Researcher: The target is the pyridoxamine 5'-phosphate oxidase putative domain-containing protein from Actinomycetes.

Target sequence: MLQNDGFRALDRQLCLRLLARVPVGRVVYTKQALPAVLPVNFCLDADSSVLLRTSAGSDLVRAIDGAVVAFEADEFDAATRSGWSVVVTGRASLLTDADAHAPCPAGGPDSWMPVRDDVLVRIDSEVVTGRELRGA

Starting binder: DDDPDVRAELNMLLATFKEVLDDGDFDAALKLVRLMKDEIPDNPEAKKNLKAQIEAAMKEGKLSGDDAETILKLLQ

Folding the sequences together gives this model.
Amino acid sequence: MLQNDGFRALDRQLCLRLLARVPVGRVVYTKQALPAVLPVNFCLDADSSVLLRTSAGSDLVRAIDGAVVAFEADEFDAATRSGWSVVVTGRASLLTDADAHAPCPAGGPDSWMPVRDDVLVRIDSEVVTGRELRGA
Amino acid sequence: DDDPDVRAELNMLLATFKEVLDDGDFDAALKLVRLMKDEIPDNPEAKKNLKAQIEAAMKEGKLSGDDAETILKLLQ
């Protein structure tokens, strides 16, 4: 069913499959009552939650432990004027060393970010909403 | 005192709630209310906003009366 403006709402299962196809998304969180957006390399864990690594001293870590945040990823093909976007809305949590074994694929967050003083952040996939732009 | 970061979080969740109601996604709507549940008692304007959104969705045929009652009971 088409929504306003020609986008189609996607179900949870398709949204999660689409997220697995891209390596980069954006965390949207609140910092001092303002939106902050941070591009991150991410993966999905076995529970389809978003995993990312960041510095333990970062503003992201300071802002989001236990908060509800959004995470967005998308893929767009200009030639066909088609694409999709997916937003994950859920609680963010800092994972301990015991949980640091959670796999990210080779070339995941470690290949894009420093590993010194890092923490693993999980965003629960509580609410997953997606939209598809159908091309010509 | 309201935490302004908590208030901004609630505002994001309220906007997302409208989106999922517009999509007719009752399961997502319930999950969003659950995410906000610990914050709503401290923010009566957020509770009023949610009730208004639920009523509007019912009038637009996007939410059944039974589903609306389920969500409203959770907000009490």
């Amino acid at each position: 069913m088409l929504q306003n403006d020609g986008f189609r709402a996607l179900d949870r299962q398709l949204c999660l499959r689409l997220l697995a196809r891209v390596p980069v998304g954006r965390v949207v969180y609140t910092k001092q009552a303002l939106p902050a957006v941070l591009p991150v390399n991410f993966c999905l864990d076995a529970d389809s939650s978003v995993l990312l690594r960041t510095s333990a001293g970062s503003d992201l870590v300071r802002a989001i432990d236990g908060a509800v945040v959004a995470f967005e990823a998308d893929e767009f093909d200009a030639a066909t004027r088609s694409g999709w976007s997916v937003v994950v809305t859920g609680r963010a949590s800092l994972l301990t060393d015991a949980d640091a074994h959670a796999p990210c694929p080779a070339g995941g967050p470690d290949s894009w970010m420093p590993v010194r003083d890092d923490v693993l952040v999980r965003i629960d996939s509580e609410v997953v909403t997606g939209r598809e732009l159908r091309g010509a | 005192d309201d935490d302004p970061d908590v208030r901004a979080e609630l505002n994001m969740l309220l906007a997302t709630f409208k989106e999922v109601l517009d999509d007719g996604d009752f399961d997502a709507a319930l999950k969003l209310v659950r995410l906000m549940k610990d914050e709503i008692p401290d923010n009566p304007e957020a509770k009023k906003n949610l009730k208004a959104q639920i009523e509007a969705a019912m009038k637009e045929g996007k939410l059944s009366g039974d589903d609306a009652e389920t969500i409203l009971k959770l907000l009490q």

Modeller: All structures and outcomes here are computed predictions, untested by experiment.

Researcher: The first step swaps E9Q and L32Y into the binder. E9, on helix 1, touches target V68 and hydrogen-bonds to its backbone; L32, on helix 2, rests against target V127. Is the variant predicted to stick better?

Modeller: No, predicted binding is far worse, so the starting design remains the baseline. No reliable bound arrangement emerges. Tyrosine may be too bulky beside V127, though either swap could be responsible.

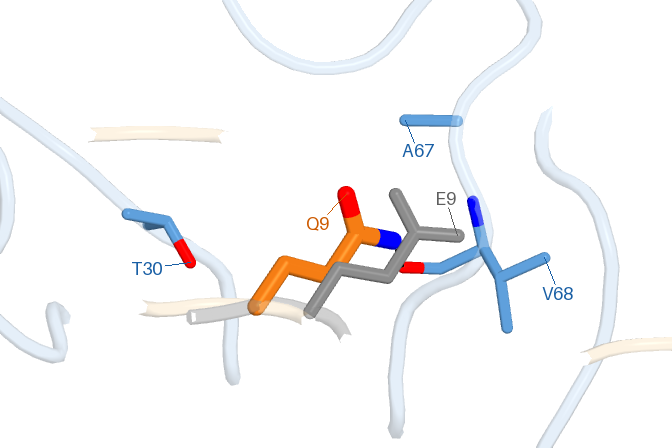
E9Q beside target T30, A67 and V68, with the old side chain gray, the new one orange and target residues blue. Here and below, any dashes link polar atoms that lie close in one sampled model; the description keeps to bonds found in a majority of the models.

Researcher: Do D2L and A8W weaken or strengthen the modelled association? Loop residue D2 has no lasting target contact, and A8, on helix 1, touches target A33.

Modeller: They are predicted to strengthen it, and both enter the baseline. W8 lies against target T30, while L2 stays free. Binder D5 gains a hydrogen bond to T30, and binder E9 and E39 reach target A67 and V68, respectively. The broad indole ring plausibly covers surface that alanine cannot.

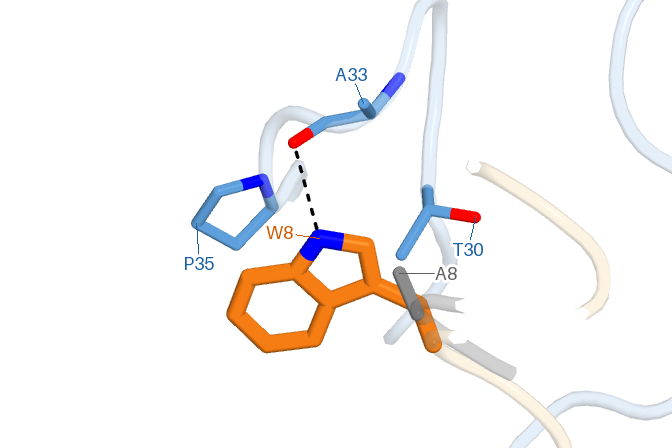
A8W with target T30, A33 and P35.

Researcher: How does L32M with L35I fare? These helix 2 leucines meet the target, L32 at V127 and L35 at V68 and T89.

Modeller: Far worse in the prediction, with no dependable placement on the target. Both swaps are hydrophobic, so side-chain shape may matter here as well as greasiness.

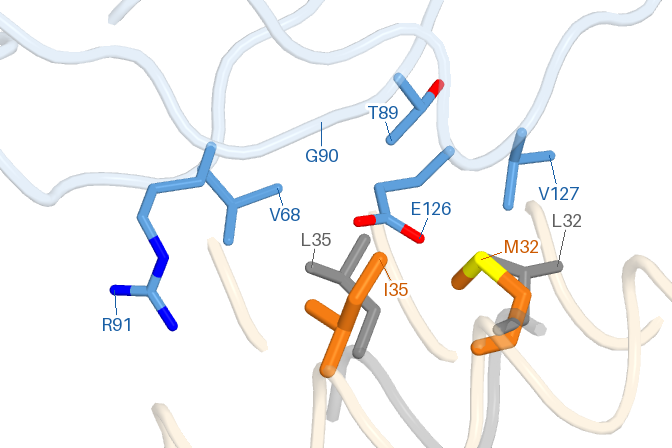
L35I and L32M with target V68, T89, G90, R91, E126 and V127.

Researcher: Is predicted binding better or worse with D1S, L13I, A28S and E39Y? D1 has no steady partner, L13 touches target V68, and A28 grazes target V127. E39, on helix 2, contacts target V68 and R91, forming a salt bridge with the arginine.

Modeller: Better, as modelled, and all four carry forward. Y39 keeps both neighbours without the salt bridge, I13 keeps V68, S28 settles against V127, and S1 stays free. Binder M12 and E19 add packing with target A70 and R131, respectively. An aromatic ring can lie well along arginine, but no single swap can take the credit.

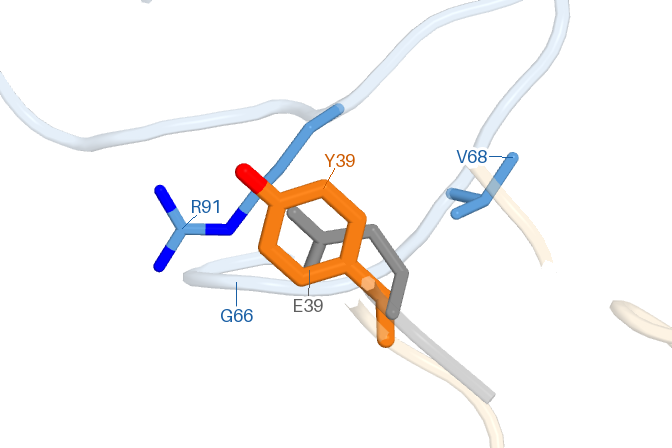
E39Y with target G66, V68 and R91.

Researcher: Do E9R and L30Q improve computed binding? E9 now touches target A67 and V68 and retains its backbone hydrogen bond. L30, on helix 2, makes no regular target contact.

Modeller: No, predicted binding stays roughly where it was, and the baseline stands. R9 keeps only A67, Q30 finds no partner, and binder D5 loses packing against target T30. The E9 hydrogen bond seems dispensable, unless L30Q offsets its loss.

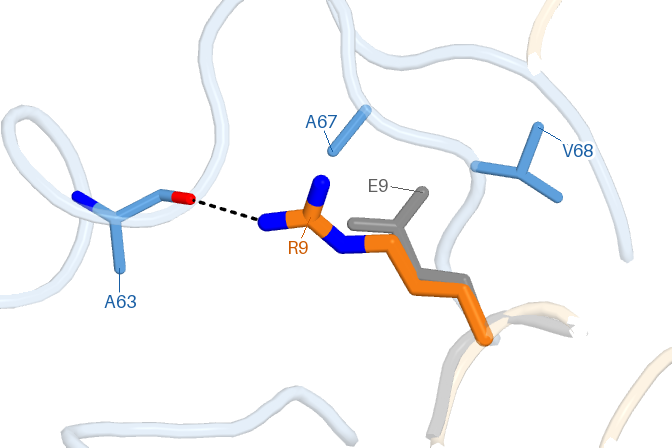
E9R with target A63, A67 and V68.

Researcher: Do E9M, D22A, Y39D and D42I strengthen or weaken the predicted association? E9 has those same contacts, D22 brushes target M1, Y39 lies against target V68 and R91, and loop residue D42 has no stable contact.

Modeller: They weaken it greatly in the model. M9 retains only V68, A22 grazes target L2, and neither D39 nor I42 engages the target. Binder K31 and L35 gain contacts, but binder M12 loses V68. Thinner coverage of that valine is one possible cause.

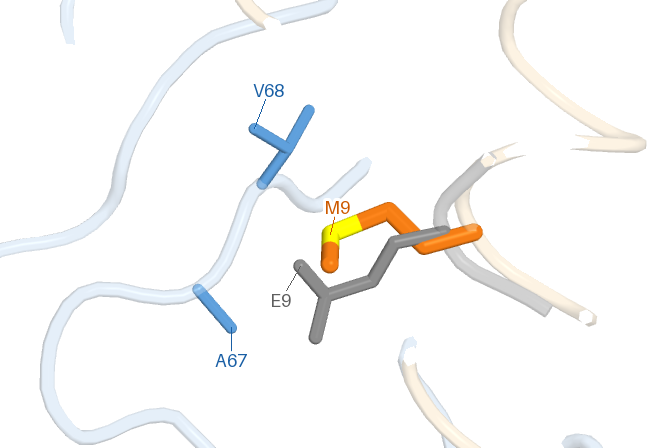
E9M with target A67 and V68.

Researcher: How does W8A with A46Q compare? W8 covers target T30, while A46, on helix 3, has no steady target contact.

Modeller: It is predicted to fare worse. A8 hardly reaches T30 and Q46 stays free. Binder D5 loses its hydrogen bond to T30, and binder E9 loses its hold on target V68. Together with the second step, this suggests tryptophan helps seat helix 1.

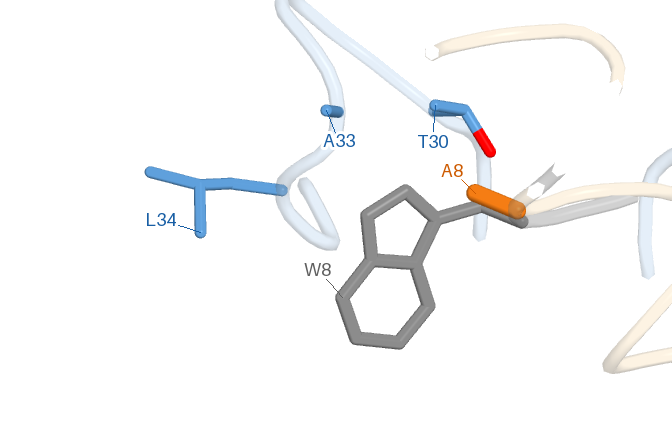
W8A with target T30, A33 and L34.

Researcher: Is the variant with M12F, D23H, L32W and L35K predicted to bind better or worse? On helix 1, M12 spans target V68, V69 and A70, and D23 forms a salt bridge with target R131. L32 meets target V127, and L35 skims target T89, G90, R91 and E126.

Modeller: Far worse, by prediction, and the model cannot place the binder confidently. Two larger rings, an added charge and a removed acid could each disturb the fit.

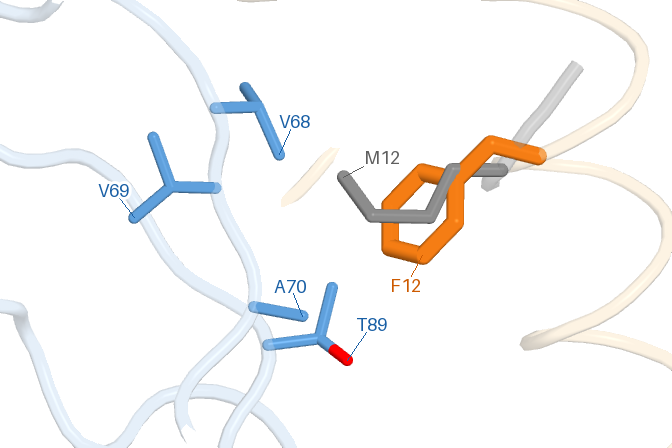
M12F, laid onto the baseline's pose, with target V68, V69, A70 and T89.

Researcher: Are E9M and D23M expected to make it stick better? E9 holds target A67 and V68, and D23 pairs with target R131.

Modeller: No, computed binding falls sharply. M9 touches both neighbours but cannot make the hydrogen bond. M23 rests on target A9 with no salt bridge, and binder E19 loses packing against R131. Since E9R gave up that hydrogen bond in a neutral step, I suspect the lost charge pair more.

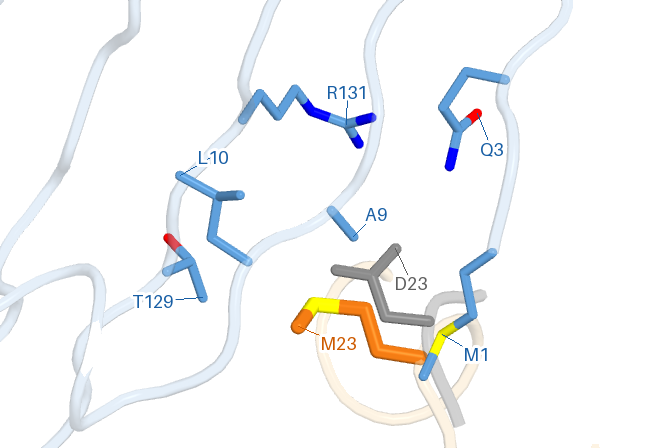
D23M with target M1, Q3, A9, L10, T129 and R131.

Researcher: Do E9D, I13M, E19Y and L35K weaken or strengthen the modelled association? E9 and I13 both touch target V68. E19, on helix 1, contacts target T129 and forms a salt bridge with target R131, while L35 lightly touches the target around R91.

Modeller: They are expected to weaken it severely, leaving no trustworthy complex. Removing an acid beside R131 and putting lysine near positively charged R91 are both plausible costs.

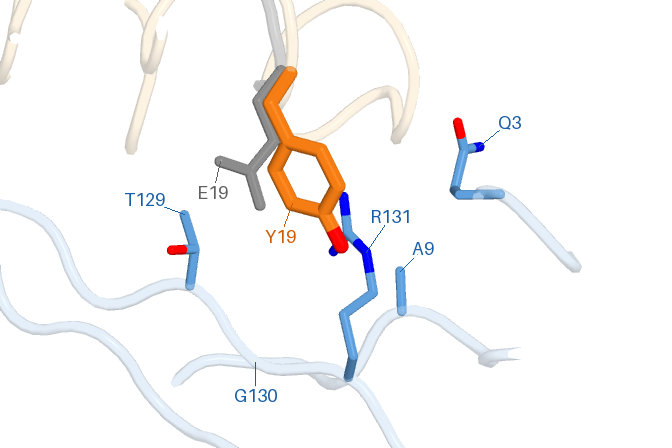
E19Y, laid onto the baseline's pose, with target Q3, A9, T129, G130 and R131.

Researcher: How does L30Q with N43D fare? Neither L30 nor loop residue N43 is in steady contact with the target.

Modeller: It fares better in the prediction and becomes the baseline. Neither new residue engages the target, although binder W8 gains target Y29 and binder Y39 loses target V68. The contacts do not explain the gain. L30Q also appeared in the neutral fifth step, so its share is unclear.

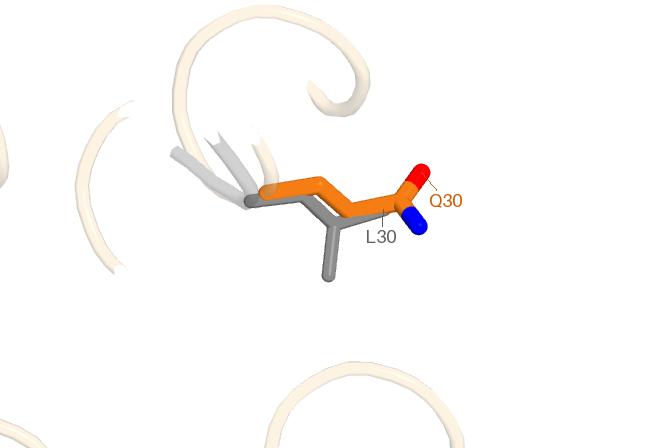
L30Q, with no target residue close enough to draw.

Researcher: Is computed binding better or worse with E19Q and L32I? E19 forms a salt bridge with target R131, and L32 sits against target V127.

Modeller: Worse, according to the model. I32 keeps V127, but Q19 only grazes target T129 and R131. Binder L35 and Y39 pick up target E126 and V68, respectively, without rescuing it. Glutamine resembles glutamate in size but is neutral, which points toward the missing charge.

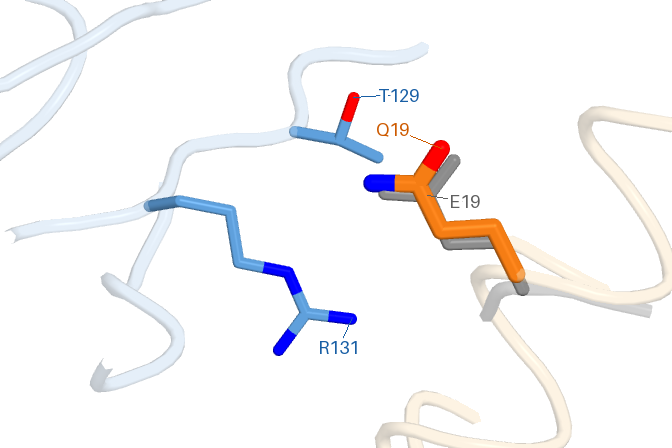
E19Q with target T129 and R131.

Researcher: Do M12A and L35Y improve the modelled grip? M12 covers target V68, V69 and A70, and L35 also touches V68.

Modeller: No, predicted binding is much poorer, with no convincing docked position. Alanine may leave a hollow over the target's hydrophobic strand, and tyrosine may crowd it.

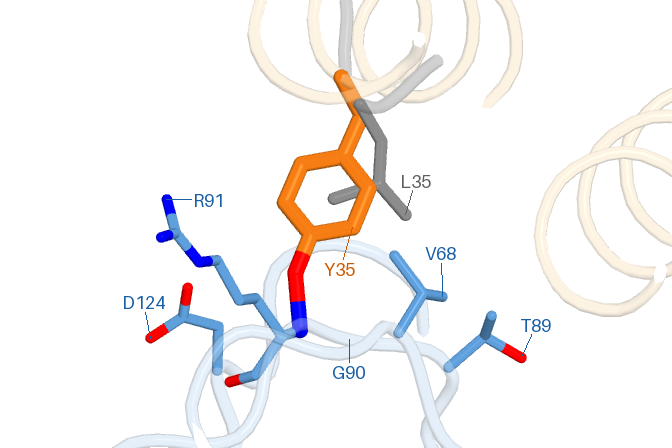
L35Y with target V68, T89, G90, R91 and D124.

Researcher: Do M12K and L35V, replacing those same two residues, strengthen or weaken the computed association?

Modeller: They weaken it greatly in the prediction. K12 touches target T89 instead of V68, V69 and A70, while V35 keeps V68 and adds target E126. Binder D5 and E19 gain contacts too, yet these do not compensate. Lysine's charged tip probably suits that nonpolar patch poorly.

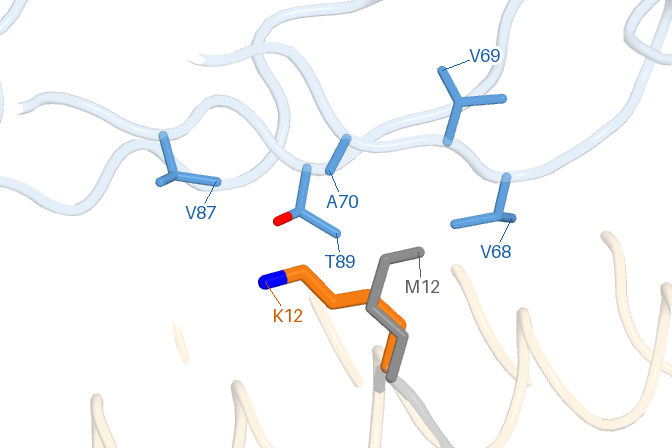
M12K with target V68, V69, A70, V87 and T89.

Researcher: How does T16S with D23S compare? T16, on helix 1, brushes target T89 and V127. D23 touches target A9 and pairs with target R131.

Modeller: It fares far worse, as computed. S16 just reaches T89, and S23 only skims target Q3 and A9. Serine is short and uncharged, so the lost salt bridge is the likelier cause, echoing D23M.

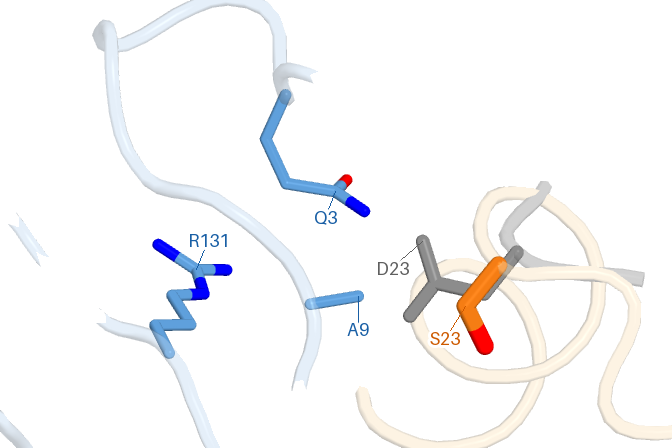
D23S with target Q3, A9 and R131.

Researcher: Is the variant with P4Q, E19V, L32N and L35Y expected to bind better or worse? P4, on helix 1, touches target A33. E19, L32 and L35 meet target R131, V127 and V68, respectively.

Modeller: Much worse in the model, which settles on no reliable complex. Losing a salt bridge while replacing two interface leucines could explain it, though the effects cannot be separated.

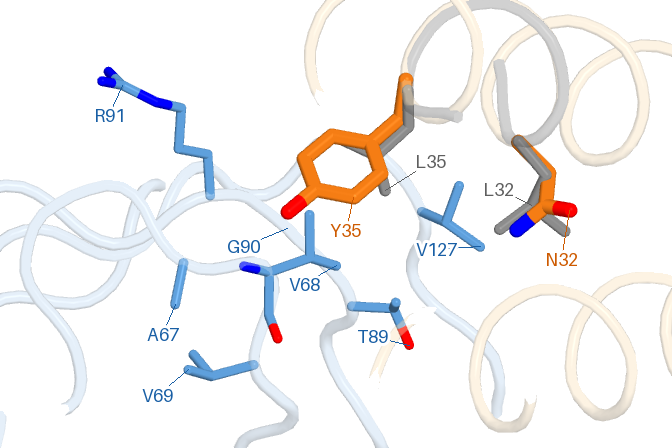
L35Y and L32N, laid onto the baseline's pose, with target A67, V68, V69, T89, G90, R91 and V127.

Researcher: Which design is best overall?

Modeller: The baseline from step eleven, carrying D1S, D2L, A8W, L13I, A28S, L30Q, E39Y and N43D. It is predicted to bind far better than the start, with a confidently modelled interface.

Final binder: SLDPDVRWELNMILATFKEVLDDGDFDSAQKLVRLMKDYIPDDPEAKKNLKAQIEAAMKEGKLSGDDAETILKLLQ

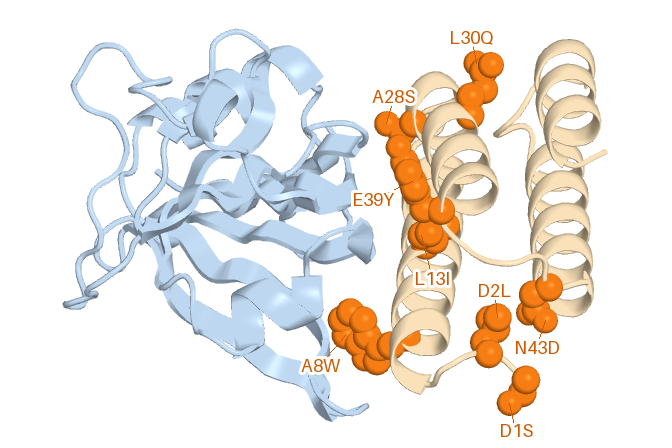
The final complex, with the target pale blue, the binder pale orange and side chains that differ from the start as orange spheres.

Researcher: What does this target want from a binder?

Modeller: The predictions favor hydrophobic cover over its strands: binder M12 across target V68, V69 and A70, binder I13 and L35 on V68, and binder L32 on target V127. They also favor two acids, binder E19 and D23, paired with target R131.

Aromatic residues appear to suit binder positions 8 and 39, with tryptophan against target V28, Y29 and T30 and tyrosine along target R91. Binder D5 and E9 add hydrogen bonds, although position 9 seems to tolerate arginine.

The predictions argue against neutralizing either R131 partner, shrinking W8, or replacing M12, L32 or L35, even with other hydrophobic residues. Every variant that did so lost ground, but swaps always came in groups, so each position's importance remains an inference.